# Tuning a nanobody against a Sphingomonadales host cell attachment protein

The target is a host cell attachment protein from Sphingomonadales, or possibly one domain of it: MIIKSGALILVADGRKLMLLRNVGGATAPALAMLVEQEADNPRTHEQGSDRPGRTQSRFGERRSSYSDTDWQEQGEELFAHHAANVLENAAIDEPGSEIIVIADPRTLGELRNLYGKETTPRLKGEIAKDLTGYTSVALASAAIIEAVEAYEPA

The starting binder is a nanobody (VHH): QVQLAETGGGLVQPGGARTLSCAASESIDNMILIGWYRQAPGKPRELVAEISGDGLTLYGDSLKGRFTISRDNAANTVNLQMNNLAPEDTALYYCNALPKEGKGGAAYWGQGTQVTVSS

Predicted starting complex, target first:
Amino acid sequence: MIIKSGALILVADGRKLMLLRNVGGATAPALAMLVEQEADNPRTHEQGSDRPGRTQSRFGERRSSYSDTDWQEQGEELFAHHAANVLENAAIDEPGSEIIVIADPRTLGELRNLYGKETTPRLKGEIAKDLTGYTSVALASAAIIEAVEAYEPA
Amino acid sequence: QVQLAETGGGLVQPGGARTLSCAASESIDNMILIGWYRQAPGKPRELVAEISGDGLTLYGDSLKGRFTISRDNAANTVNLQMNNLAPEDTALYYCNALPKEGKGGAAYWGQGTQVTVSS
């Protein structure tokens, strides 16, 4: 599909998101990073590197009550709400922009129930890929543009 | 429609501390997420901290251990305690809220409060 000028692209998994805008044209897209966030991963408490403060006051009692898998799933669900919130906030700020979402299949499944009222009518594509692993905007942009241009909406 | 008002910004010395407060026009118990973002000039807006209705917290990567988010239900505010501030923490700090609604509802921003850490 075509990436229109001003289109918003959310790229997410269970722990990282990027929000980008096409600041170029449809025939020559150029993606600018608006938001780049990575969650504080609950797994840091499982490695025995706890610090006094937030971790001690919150997790000492709860660790006796939870499995590692259940804790990770709760954190990833919270992050999906966060990603949907980031996208909705950008949609509010940029009326009329088309929206494309790229996420691993699990995160995409969660996001489908979380899109806000500004996001839902502008959503033009949902691509089931995990493209959060890039370390530079240039590498991420190339992969994102390739994935979107190869995508055929249903 | 939710209105959010930030207070507590200003000039602070390196190594200093500051508490930001976000007052909401509706009960913070009705929020899926409420918290703080920041944007320095020429940089992307980034998560600072947010808290869910269930009390789970998220923090930005570079802020670990220095910043603490908390809820004050009696005052109906969400507070950000910032410690050991550095010049890179200079930014416009925004409160953001996502209310409980069907498909995640509408998200709201405050006007922002400036924090300036001067050398």

Residues are numbered sequentially along each chain, not by an antibody numbering scheme. All structures and outcomes here are computed predictions, unverified by experiment.

## The site

The starting nanobody sits against a target helix that presents L78, F79, H81, H82, N85, N89 and D93. In the binder's CDR1, I32 rests on target H81, and L33 lies against L78, H81 and H82. In CDR2, E50 hydrogen-bonds to target H82, S52 and L56 touch L78, and L58 fits among A39, F79 and H82. In CDR3, N96 hydrogen-bonds to target N85, and L98 leans on the same residue.

The binder's framework also takes part. Its R45 forms a salt bridge with target D93, L47 touches Q37 and H82, and W109 lies against N89. Binder D61 sits near the similarly charged target E38.

Each mutant is compared with the baseline, the best design up to that point.

## P99V

Predicted affinity increases sharply with P99V. Neither proline nor valine at this CDR3 position holds a steady contact with the target. However, the pose shifts and other parts of the loop engage. Binder K100 now hydrogen-bonds to the backbone of target N113, and the backbone of binder G105 pairs with that of target L114 and Y115.

Proline's ring restricts the backbone and leaves it without an amide hydrogen. Removing it probably lets CDR3 take a shape that reaches this stretch of the target. The mutant becomes the baseline.

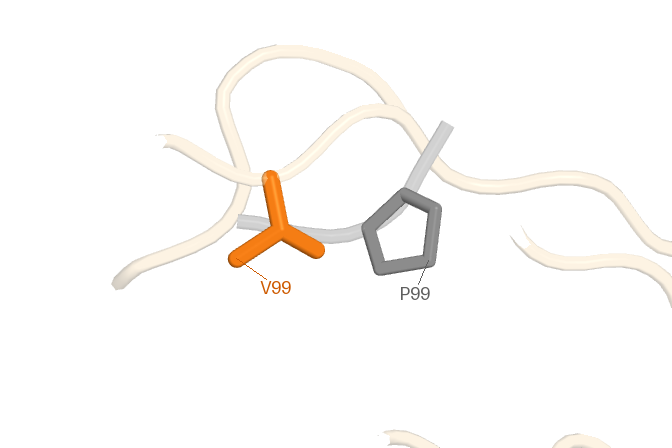
P99V in close-up with no target residue near enough to draw, in a scheme that shows the old side chain gray, the new one orange and target residues blue. The close-ups each come from a single predicted structure, whose polar contacts are dashed; the discussion ignores those that don't recur across predictions.

## T57I

T57I ranks level with the baseline. Threonine at this CDR2 position only grazes target L78, and isoleucine does the same. Extra hydrophobic surface is likely to help only when it is buried, and this side chain has little to bury itself against. The baseline keeps T57.

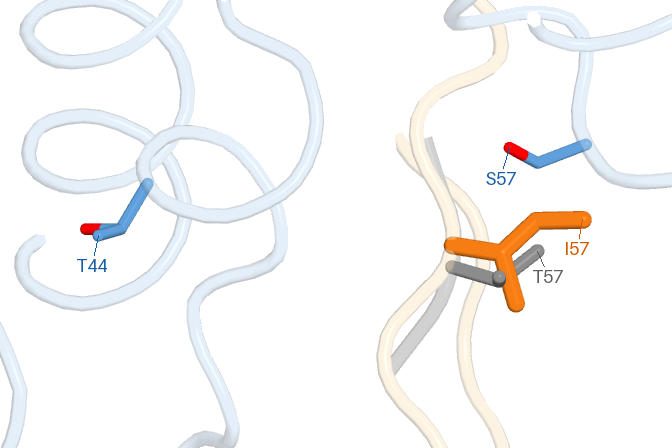
T57I shown with target T44 and S57.

## G104L

G104L leaves predicted affinity essentially unchanged. The CDR3 glycine brushes target N113, L114 and Y115, whereas leucine settles against K117. The carbon chain of a lysine is a reasonable partner for leucine, but an exposed contact of this kind may be worth little. The change is not carried forward.

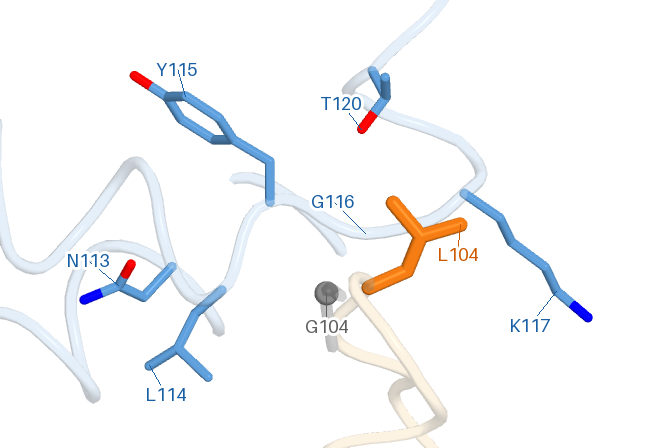
G104L beside target N113, L114, Y115, G116, K117 and T120.

## L33G

The L33G mutant underperforms badly in silico. In the baseline, this CDR1 leucine lies against target H81 and H82, covering their rings with nonpolar surface. With glycine, the complex can no longer be modelled with confidence, so individual contacts cannot be read from it.

Losing the side chain probably leaves a gap in the middle of the interface, and glycine may also loosen the loop. L33 stays.

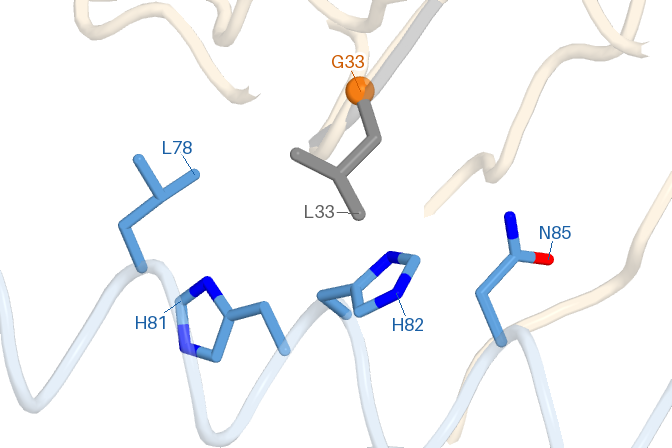
L33G laid onto the earlier design's pose, with target L78, H81, H82 and N85.

## N96T

Predicted affinity is much lower with N96T. The asparagine at the base of CDR3 hydrogen-bonds to target N85, a natural pairing because each amide can both donate and accept. The threonine mutant yields no reliable binding arrangement.

Threonine is also polar, but it is shorter and branches next to the backbone. It may fail to reach target N85, or it may disturb the base of the loop. The baseline retains N96.

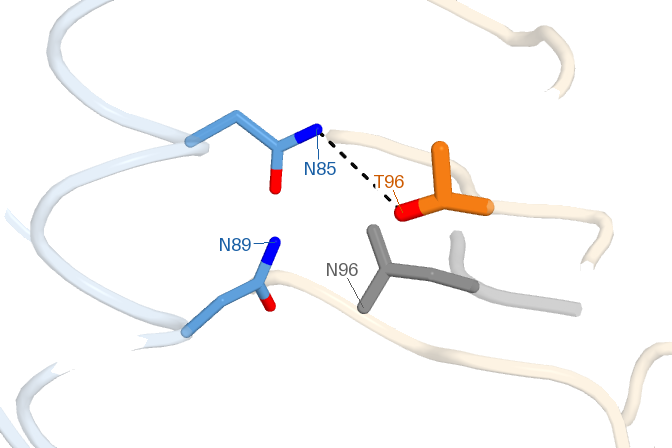
N96T with target N85 and N89.

## T57V

With T57V, the ranking hardly moves. Valine has nearly the shape of threonine, with a methyl in place of the hydroxyl, and it skims target L78 just as lightly. The neighboring binder L56 gains a contact with target W71, without a clear benefit. The hydroxyl appears dispensable, but nothing favors removing it, and T57 remains.

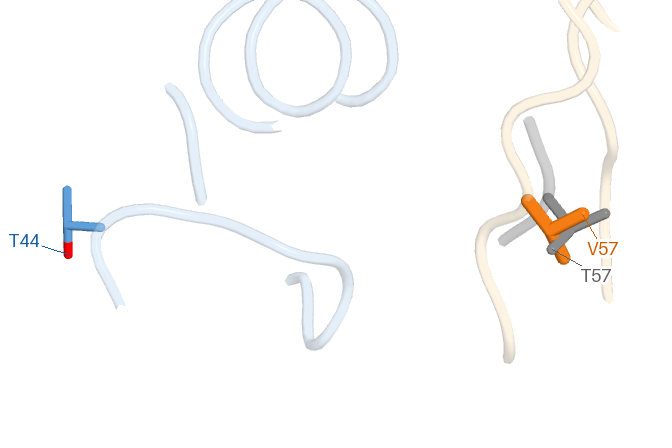
T57V near target T44.

## L58Y

L58Y ranks far lower than the baseline. Leucine at this CDR2 position nestles against target F79 and H82, while tyrosine keeps F79 and loses H82. Elsewhere, binder N96 gains a hydrogen bond to target N89 and binder A107 meets E88, but these do not compensate.

The long, rigid ring probably fits poorly in a space that suits leucine, nudging the rest of the interface. New contacts alone are therefore weak evidence of a better design. The change is dropped.

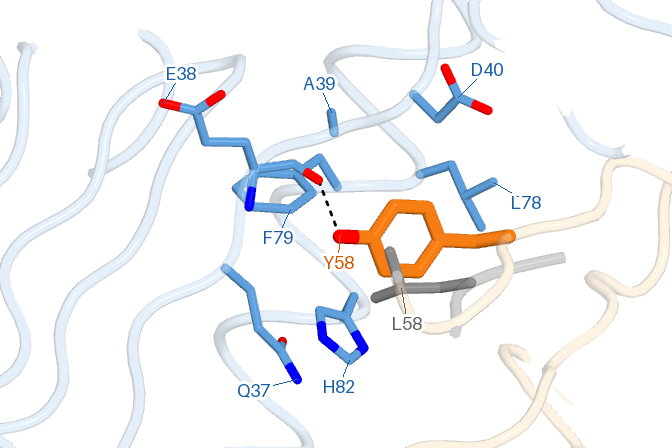
L58Y among target Q37, E38, A39, D40, L78, F79 and H82.

## G104F

G104F performs on a par with the baseline in silico. Where glycine has only glancing contact with target N113, L114 and Y115, phenylalanine lies across G116, K117 and T120. As with leucine, the added bulk finds a surface without a net gain, perhaps because the packing only offsets the loss of glycine's backbone freedom. G104 is kept.

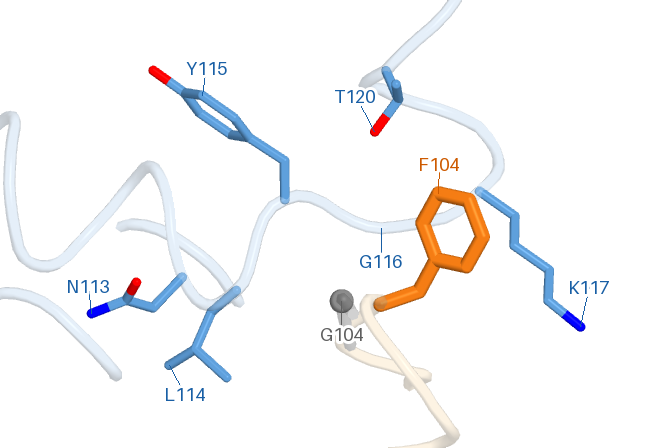
G104F beside target N113, L114, Y115, G116, K117 and T120.

## L98F

The L98F mutant outperforms the baseline in silico. Leucine at this CDR3 position touches target N85, and phenylalanine keeps that contact while reaching A84 and L114. The backbone hydrogen bond between binder G105 and target Y115 is lost, though the one to L114 survives.

The ring seems to fill a partly nonpolar space between the main helix and the segment carrying target L114. Burying that surface would plausibly outweigh the lost bond. The new baseline is L98F+P99V.

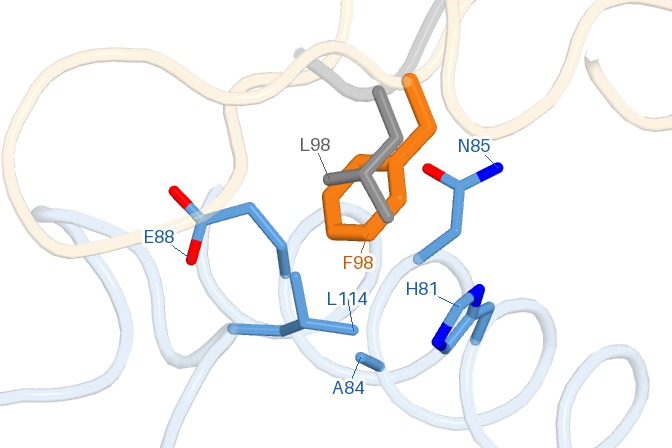
L98F with target H81, A84, N85, E88 and L114.

## L58I

Predicted affinity holds steady with L58I. In the current baseline, leucine contacts target A39, F79 and H82. Isoleucine gives up A39 and F79 and picks up L78, while staying on H82. Unlike tyrosine, it matches leucine in size and nonpolar character, which probably lets it fill the space about as well. L58 stays in place.

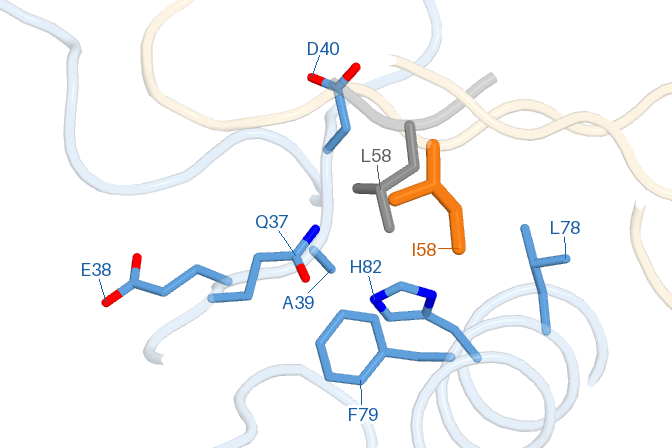
L58I among target Q37, E38, A39, D40, L78, F79 and H82.

## D54R

D54R ranks neither clearly higher nor lower. The CDR2 aspartate has no lasting contact with the target, whereas arginine forms a salt bridge with target E77. The charges are complementary, but at the rim of an interface water competes for both, and pinning down a long side chain has a cost. That may be why the bridge brings no predicted gain. The baseline keeps D54.

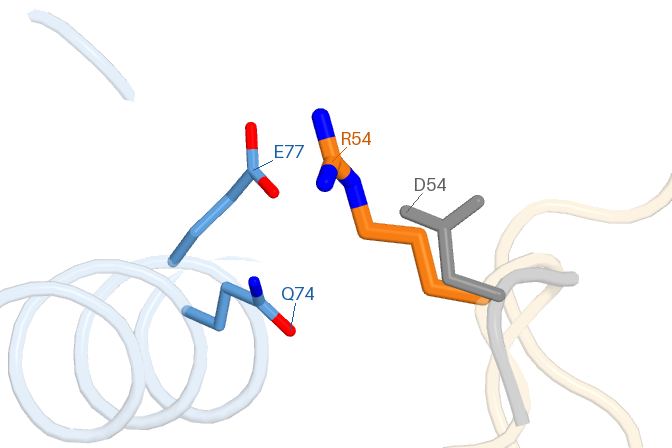
D54R with target Q74 and E77.

## L58T

Predicted affinity decreases with L58T. Leucine's packing against target A39, F79 and H82 gives way to a faint touch on L78, and binder L56 also loses its contact with target Q74.

Threonine is probably too small and polar for this spot. Branching near the backbone is unlikely to be the main problem, since isoleucine shares it and is tolerated. Both tyrosine and threonine lose target H82, which suggests that covering it matters. The change is discarded.

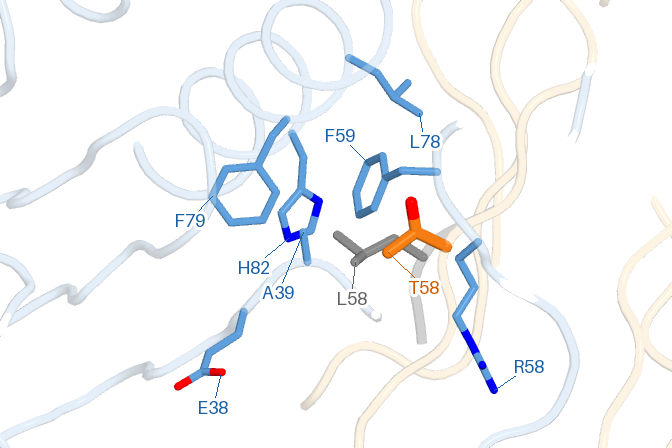
L58T with target E38, A39, R58, F59, L78, F79 and H82.

## G105S

The G105S mutant ties with the baseline in silico. The CDR3 glycine makes a backbone hydrogen bond with target L114. Serine instead uses its side chain to bond to the backbone of L114 and G116, while its own backbone pairs with Y115 and K117. Binder F98 and A107 also gain contact with target E88, and binder A106 with K117.

The richer contacts do not explain the flat result, although new hydrogen bonds often just replace those made with water. G105 is retained.

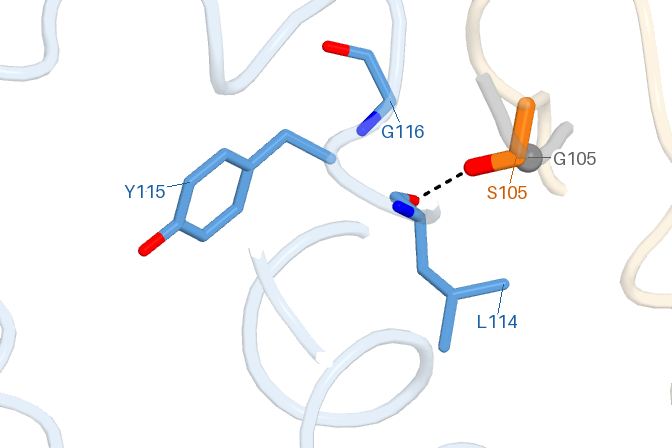
G105S beside target L114, Y115 and G116.

## Y59Q

Y59Q makes no appreciable difference to predicted affinity. The CDR2 tyrosine rests against target R43, while glutamine leaves it and only brushes Q37. Aromatic rings often pair well with arginine, but this pairing appears to contribute little. The baseline continues with Y59.

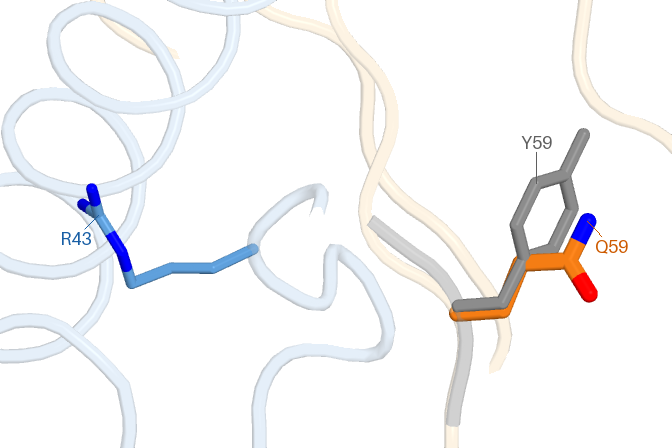
Y59Q with target R43.

## T57Y

Predicted affinity is about the same with T57Y. Despite its size, tyrosine makes only the same marginal contact with target L78 as threonine. Together with the isoleucine and valine mutants, this suggests that the side chain at position 57 lies largely outside the interface. The change is not adopted.

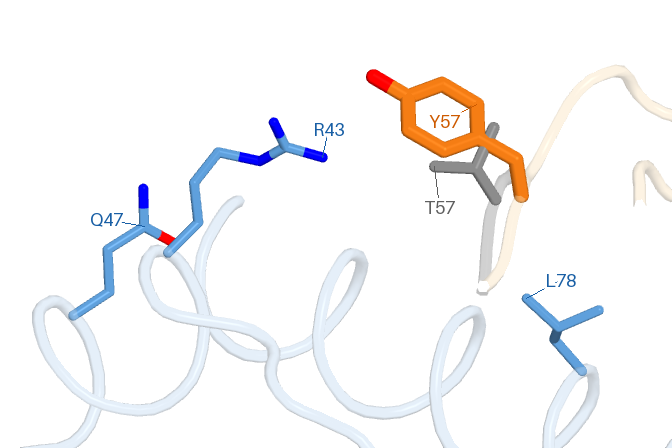
T57Y with target R43, Q47 and L78.

## The resulting design

The best design is L98F+P99V: QVQLAETGGGLVQPGGARTLSCAASESIDNMILIGWYRQAPGKPRELVAEISGDGLTLYGDSLKGRFTISRDNAANTVNLQMNNLAPEDTALYYCNAFVKEGKGGAAYWGQGTQVTVSS

It ranks far higher than the starting nanobody, and its interface is modelled with confidence.

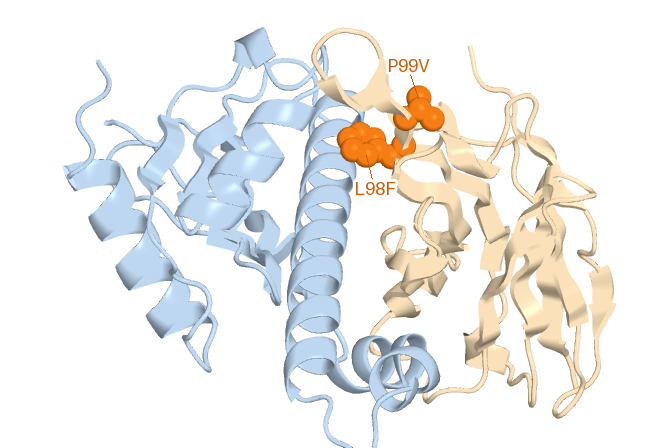
The whole final complex, with the target pale blue, the binder pale orange and the side chains that differ from the start as orange spheres.

## What this target wants from a binder

The predictions favor close nonpolar packing around target H81 and H82, supported by well-placed polar partners. On the binder, that means leucine at 33, leucine or isoleucine at 58, and asparagine at 96 to meet target N85. Binder I32, L47, E50, L56, R45 and W109 also contact the target in the final model, but their importance is untested.

In CDR3, the predictions favor phenylalanine at 98 to span target A84, N85 and L114. They also favor valine over proline at 99, apparently so that binder K100 and G105 can bond to the target backbone at N113 and L114.

The changes predicted to hurt are glycine at 33, threonine at 96, and either bulky tyrosine or small, polar threonine at 58. Binder positions 54, 57, 59, 104 and 105 tolerate the changes tried, but added contacts there bring no clear increase in predicted affinity.